# Antibody variants against a PilZ domain-containing protein

The antibody covered a two-part surface of its target, a PilZ domain-containing protein: an acidic helical face bearing a phenylalanine, and neighbouring loops carrying arginines. All structures and outcomes described here were predicted rather than measured, and may not reflect real binding.

Target sequence: MTDPRREHVRRLLQVDAYITDSHGQHPLTVQIIDIARMGVAFVSDRPMPTGAQFVLHFSFPGSAIRNEITLTVVHSAPIGTHGRYRNGARFLTISEDCAERIFEYVTTAPA

Starting Fv: VH: QITLKESGPTLVKPTQTLTLTCTVSGFSVSSYATHWIRQPPGKALEWLGVILLSGRKMYNAAFMSRLTITKDNSKNQVVLTMNNMDPVDTATYYCARMGMSMRAIDYWGQGTLVTVSS VL: DIQMTQSPSSLSASVGDRVTITCKASQDIDDELAWYQQKPGKAPKLLIYDATNRFTGVPDRFSGSGYGTDFTFTISSLQPEDIATYFCQQQDVKSTTFGQGTKLEIK

Here is the predicted structure of the unmutated complex.
Amino acid sequence: MTDPRREHVRRLLQVDAYITDSHGQHPLTVQIIDIARMGVAFVSDRPMPTGAQFVLHFSFPGSAIRNEITLTVVHSAPIGTHGRYRNGARFLTISEDCAERIFEYVTTAPA
Amino acid sequence: QITLKESGPTLVKPTQTLTLTCTVSGFSVSSYATHWIRQPPGKALEWLGVILLSGRKMYNAAFMSRLTITKDNSKNQVVLTMNNMDPVDTATYYCARMGMSMRAIDYWGQGTLVTVSS
Amino acid sequence: DIQMTQSPSSLSASVGDRVTITCKASQDIDDELAWYQQKPGKAPKLLIYDATNRFTGVPDRFSGSGYGTDFTFTISSLQPEDIATYFCQQQDVKSTTFGQGTKLEIK
């Protein structure tokens, strides 16, 4: 993070996850790297088109609760030379329960 | 139809404790966070606090020493308790739902005017 | 706490006019800003959330823009029923802060 004026905090979250299309099909394994109240960053093995919509499936460390979030890709860029992509995405559809779980995770970060 | 309704006394004497009950319909207080907000006559809105669907509470620092928010999921109610009332606490008190997946306060109660005077 | 400074504090305009109200945050809040309409004696109603998104049922003459610290609310063609006080609101876990409001009147 290079802008010190932001009060909106992204918290590191390193978990394996997967994304599907809107019909729950074509799963793709991804790795989440950080999360904020309204967005997530993740690594994939292929480019994600800007504006594309996917359903993200993940659980927080130590929890059996499965979170499902419809997201839209805002940015996708290659990292390194190995066909990996860093993707930024914004949440579109998220349940109240899931939104609160993310809120708690982001706002209760260790001191 | 989503509704929130504040009920309780409309007149309170200085030093007394105010208790207001928010009764909701069309949704469950176990599924949405609920805010309490007040508006002194002719003045801006003041946020008092929120109770999250998990039961975690967060209060405005200016009021936290005398403010308690609780809820009863089975009655679909949220309760505000405010100790040591003063005439400057005269205001319309609102309960309001945090919706849009924690993005905005989407539904407000009609409000109840509480007057604090001798 | 984040302070929200709204301008102007009052405004008179004619039916059909374009109306613009601004809100400035004391620190960067990304797009986490909402706009509300409050008619006299009534509870506020949500118009805009996340700075730019119209709430369900809100006419398309109402719009919002901005990111960071500077936000604008616009009524593209003022209608008689739009007489109200308008205010912005930022939402943060530690505090929720409202602008002081803009009273809109029809000339």

Residues are numbered sequentially along each chain, and those of the antibody are marked heavy or light. The parent sequence was the best design at each step.

## Heavy Arg103Leu + light Val93Pro

Heavy Arg103, in CDR-H3, lay against target Met38, while light Val93, in CDR-L3, touched target Phe103 and Thr107. Swapped into the starting sequence, the two mutations greatly boosted predicted binding, and both were kept.

The antibody shifted, placing the leucine against target Arg37 and the proline against target Phe103. Heavy Met100 gained contacts with the helix as heavy Met102 lost them. Removing a positive charge near target Arg37 may have helped, but neither mutation was tested alone.

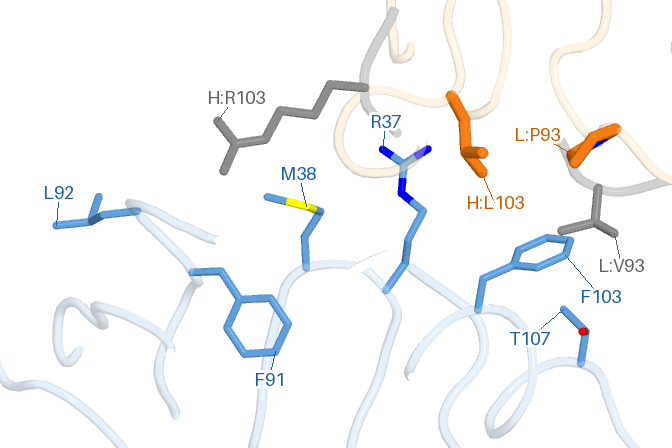
Heavy Arg103Leu + light Val93Pro near target Arg37, Met38, Phe103 and Thr107, with old side chains gray, new ones orange and target residues blue. The close-ups each come from a single predicted structure, whose polar contacts are dashed; the discussion ignores those that don't recur across predictions.

## Heavy Leu52Asp

Heavy Leu52, in CDR-H2, rested on target Glu100 and Phe103. In terms of predicted binding, aspartate made the variant far inferior to the parent sequence. No reliable pose emerged, but a carboxylate here would probably sacrifice hydrophobic contact and repel the glutamate.

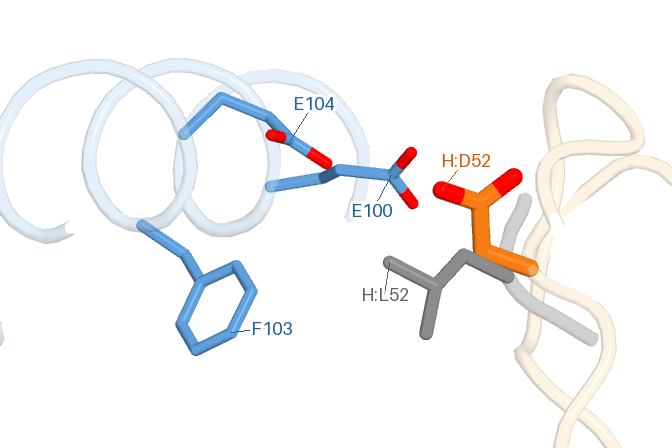
Heavy Leu52Asp, overlaid on the parent's pose, with target Glu100, Phe103 and Glu104.

## Heavy Met100Phe

Heavy Met100, in CDR-H3, lay across target Ala99, Glu100 and Phe103, with a backbone hydrogen bond to Glu96. When phenylalanine was examined here, predicted binding was greatly diminished. The complex could not be modelled with confidence; a rigid ring may have fitted the helix less readily than flexible methionine.

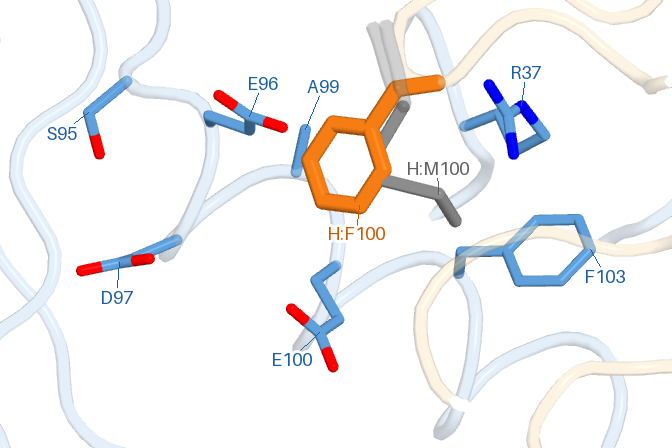
Heavy Met100Phe among target Glu96, Ala99, Glu100 and Phe103.

## Heavy Ser54Ala + heavy Arg56Tyr

In CDR-H2, heavy Ser54 hydrogen-bonded to target Glu100, and heavy Arg56 formed a salt bridge with target Glu104. Together, the mutations pushed predicted binding sharply downward. The antibody's placement became uncertain, plausibly because two partners for the acidic helix were gone, although their separate contributions were unresolved.

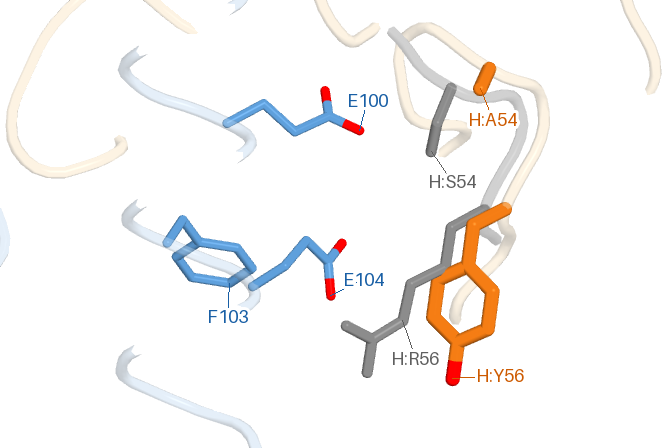
Heavy Ser54Ala + heavy Arg56Tyr, overlaid on the parent's pose, with target Glu100, Phe103 and Glu104.

## Heavy Gly99Ser

Heavy Gly99, in CDR-H3, only grazed target Glu96. For predicted binding, serine was beneficial, and it entered the parent sequence.

The serine hydrogen-bonded to target Glu96, and heavy Leu103 gained contact with target Phe103. A small hydroxyl donor probably suited the nearby carboxylate, and replacing glycine may also have steadied the loop.

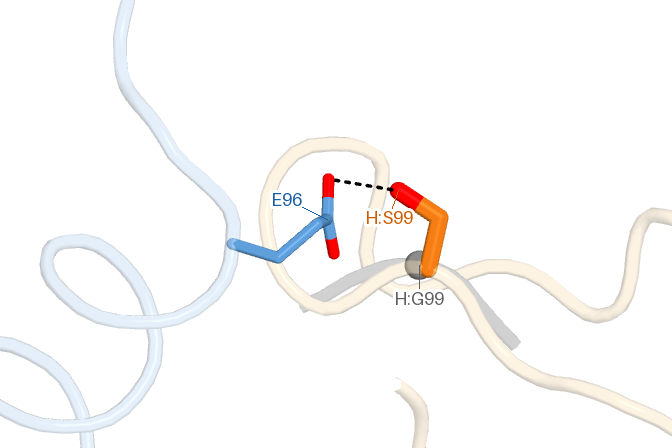
Heavy Gly99Ser beside target Glu96.

## Heavy Leu103Asp

Heavy Leu103 now touched both Arg37 and Phe103 of the target. Introduced into the parent sequence, aspartate severely impaired predicted binding.

It formed a salt bridge with target Arg37, but the pose shifted, and light Glu32 and Asp50 lost their own bridges to that arginine. The new acid apparently competed for a charge that was already paired, while giving up leucine's hydrophobic contact.

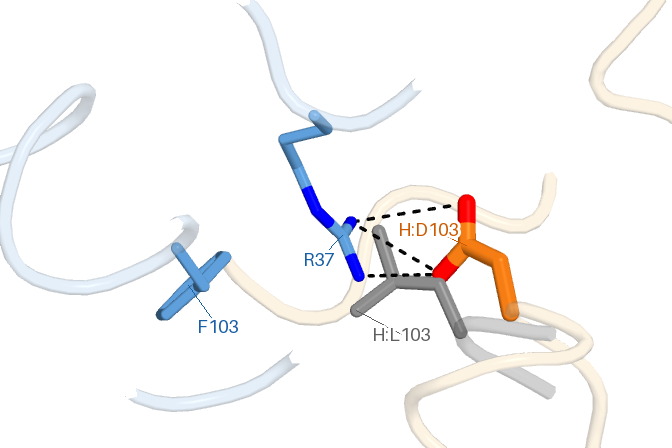
Heavy Leu103Asp with target Arg37 and Phe103.

## Heavy Met100Phe

This mutation was repeated with heavy Ser99 in place, where the methionine still lay on target Ala99, Glu100 and Phe103. In terms of expected binding, phenylalanine made the variant inferior to the parent sequence.

It kept those contacts and the backbone bond to target Glu96, but heavy Ser54 lost a hydrogen bond to target Glu100. The bulkier ring may have disturbed the fit around that glutamate.

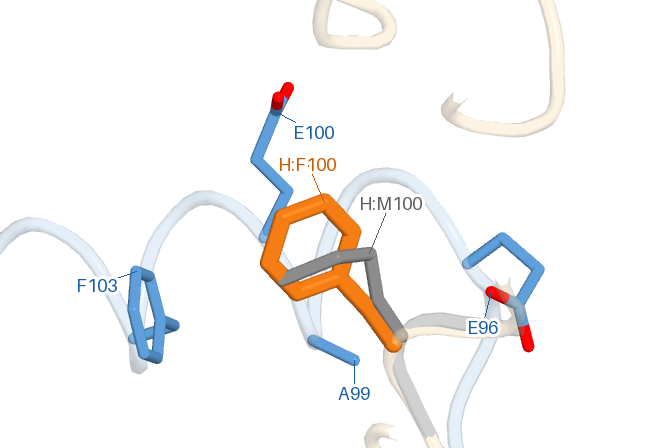
Heavy Met100Phe against target Glu96, Ala99, Glu100 and Phe103.

## Heavy Ser101Ile

Heavy Ser101, in CDR-H3, hydrogen-bonded to target Glu96 through both backbone and side chain. Isoleucine was examined here and enhanced predicted binding, so it was carried forward.

It retained the backbone bond and settled against target Ile94, Ser95 and Glu96, while light Lys94 gained a hydrogen bond to target Thr107. Nonpolar contact where the target's loop met its helix seemed to outweigh the lost hydroxyl.

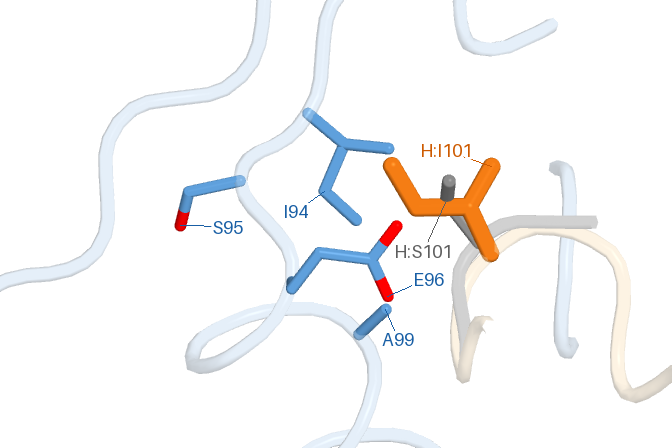
Heavy Ser101Ile with target Ile94, Ser95, Glu96 and Ala99.

## Heavy Ile101Val

Heavy Ile101, spanning target Ile94, Ser95 and Glu96, was shortened by one carbon. The mutation moved predicted binding essentially nowhere, and isoleucine stayed. Valine lost target Ser95 but still touched Ile94 and Glu96 and added a backbone bond to Arg37, suggesting that a smaller branched hydrophobic residue sufficed.

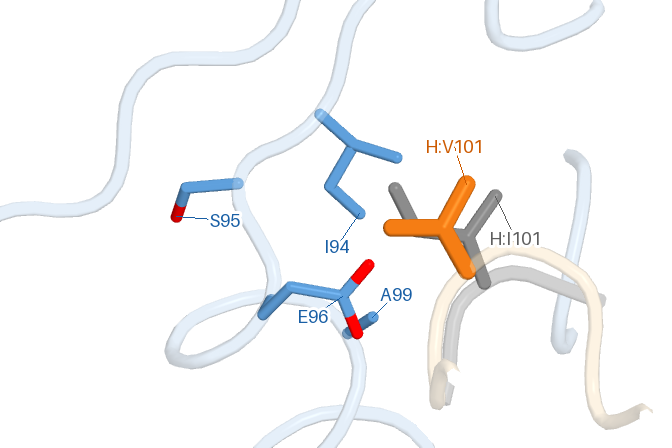
Heavy Ile101Val with target Ile94, Ser95, Glu96 and Ala99.

## Light Asp30Asn

Light Asp30, in CDR-L1, had initially engaged target Arg6 and His8, but by now merely brushed Val9. For predicted binding, asparagine was about neutral and was not adopted. Its contact was equally marginal, so the charge probably mattered little in this pose.

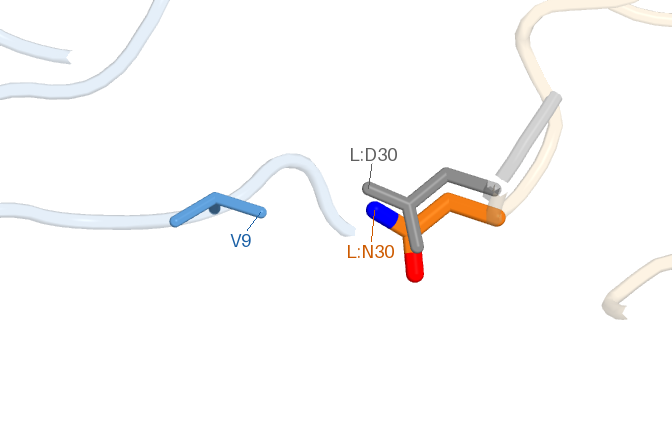
Light Asp30Asn beside target Val9.

## Heavy Leu53Gly

Heavy Leu53, in CDR-H2, covered target Glu96, Asp97 and Glu100, with a backbone hydrogen bond to the last. Swapped into the parent sequence, glycine did not appreciably alter predicted binding, and leucine was retained.

The backbone bond survived, and heavy Ser31 gained a hydrogen bond to target Asp97, perhaps offsetting the lost side-chain contacts.

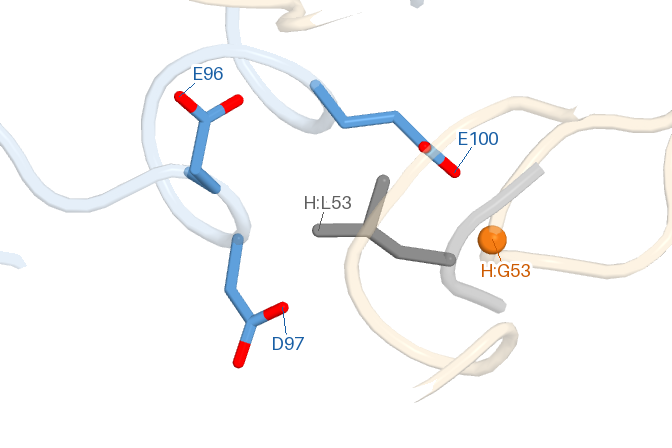
Heavy Leu53Gly with target Glu96, Asp97 and Glu100.

## Heavy Leu52Lys

At this stage, heavy Leu52 leaned on target Glu100 alone. In terms of modelled binding, lysine left the variant inferior to the parent sequence.

Although it formed a salt bridge with target Glu104, heavy Ser54 lost a hydrogen bond to target Glu100, and heavy Ile101 lost its backbone bond to target Glu96. Accommodating the long, charged side chain seemingly cost more than the bridge returned.

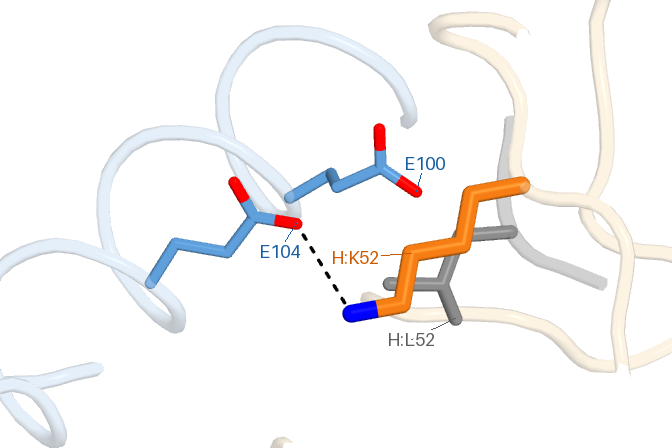
Heavy Leu52Lys with target Glu100 and Glu104.

## Heavy Leu53Gly + heavy Met102Leu

Heavy Leu53 lay on target Glu96, Asp97 and Glu100, while heavy Met102, in CDR-H3, made a backbone hydrogen bond to target Arg37. When the mutations were examined together, predicted binding was largely unaffected, and neither was kept. Both positions preserved their backbone bonds, which may explain the tolerance.

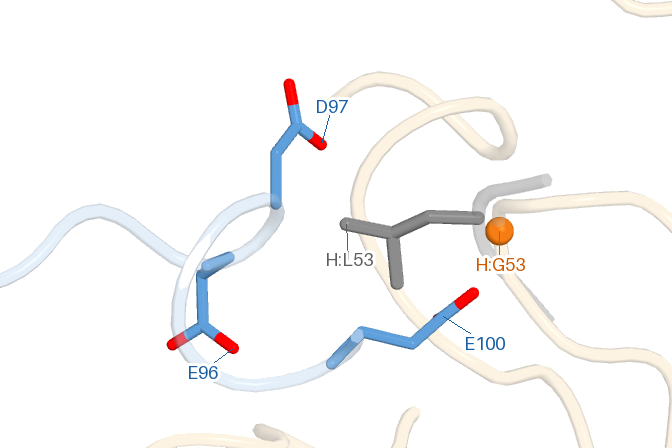
Heavy Leu53Gly, from the double variant, with target Glu96, Asp97 and Glu100.

## Heavy Leu103Tyr

Heavy Leu103 sat against target Arg37 and Phe103. Tyrosine pushed predicted binding neither clearly up nor down, leaving the parent sequence unchanged. It touched the same two residues, so its ring could apparently stand in for leucine's nonpolar surface.

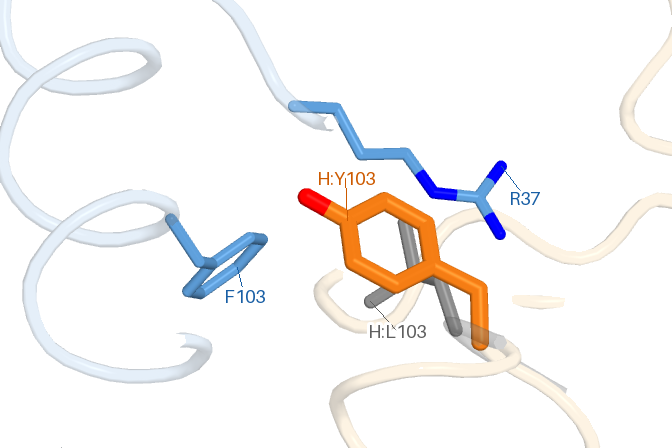
Heavy Leu103Tyr with target Arg37 and Phe103.

## Heavy Ile101Thr

Heavy Ile101 presented a hydrocarbon side chain to target Ile94, Ser95 and Glu96. For predicted binding, threonine was detrimental.

It added a hydrogen bond to target Glu96 and lost contact with Ser95. Because the similarly shaped valine had lost that contact without penalty, the likelier cause was a polar hydroxyl at a site better served by a methyl group.

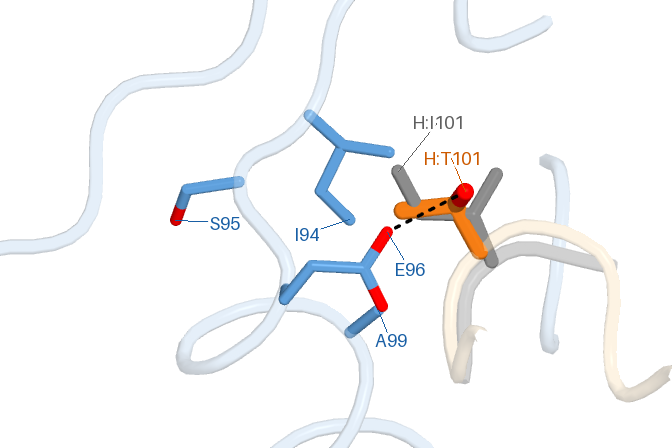
Heavy Ile101Thr with target Ile94, Ser95, Glu96 and Ala99.

## Heavy Leu53Arg

Heavy Leu53 faced three target acids, Glu96, Asp97 and Glu100. Placed in the parent sequence, arginine impaired predicted binding.

It formed salt bridges with target Asp97 and Glu100, but also approached target Arg101. Repulsion from that like charge, with the cost of stripping water from charged groups, may have outweighed the bridges.

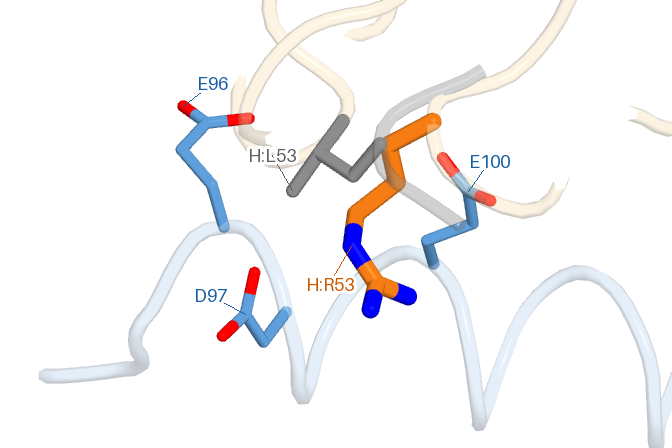
Heavy Leu53Arg with target Glu96, Asp97 and Glu100.

## The resulting design and the target's preferences

The best design carried heavy Gly99Ser + Ser101Ile + Arg103Leu with light Val93Pro. Its interface was confidently modelled, and its predicted binding far exceeded that of the starting antibody.

Final Fv: VH: QITLKESGPTLVKPTQTLTLTCTVSGFSVSSYATHWIRQPPGKALEWLGVILLSGRKMYNAAFMSRLTITKDNSKNQVVLTMNNMDPVDTATYYCARMSMIMLAIDYWGQGTLVTVSS VL: DIQMTQSPSSLSASVGDRVTITCKASQDIDDELAWYQQKPGKAPKLLIYDATNRFTGVPDRFSGSGYGTDFTFTISSLQPEDIATYFCQQQDPKSTTFGQGTKLEIK

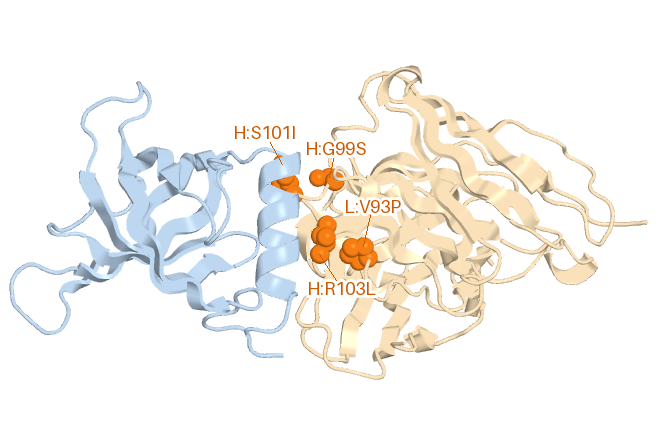
The final complex, with the target pale blue, the antibody pale orange and side chains that differ from the start as orange spheres.

The predictions favored an interface centred on CDR-H3: a small hydrogen-bond donor at heavy 99 for target Glu96, flexible methionine at heavy 100 along the helix, isoleucine or valine at heavy 101 beside target Ile94, and leucine or tyrosine at heavy 103 against target Arg37 and Phe103. In CDR-H2 they favored leucine at heavy 52, with heavy Ser54 and Arg56 together serving target Glu100 and Glu104. Light Glu32 and Asp50 paired with target Arg37, and light Pro93 and Lys94 covered target Phe103. Heavy 53 tolerated glycine, alone or with leucine at heavy 102, and light 30 tolerated asparagine.

The predictions disfavored either charge at heavy 52, arginine at heavy 53, phenylalanine at heavy 100, a hydroxyl at heavy 101 and aspartate at heavy 103. Despite the target's charged surface, they consistently preferred the interface leucines to charged replacements, even when those formed new salt bridges.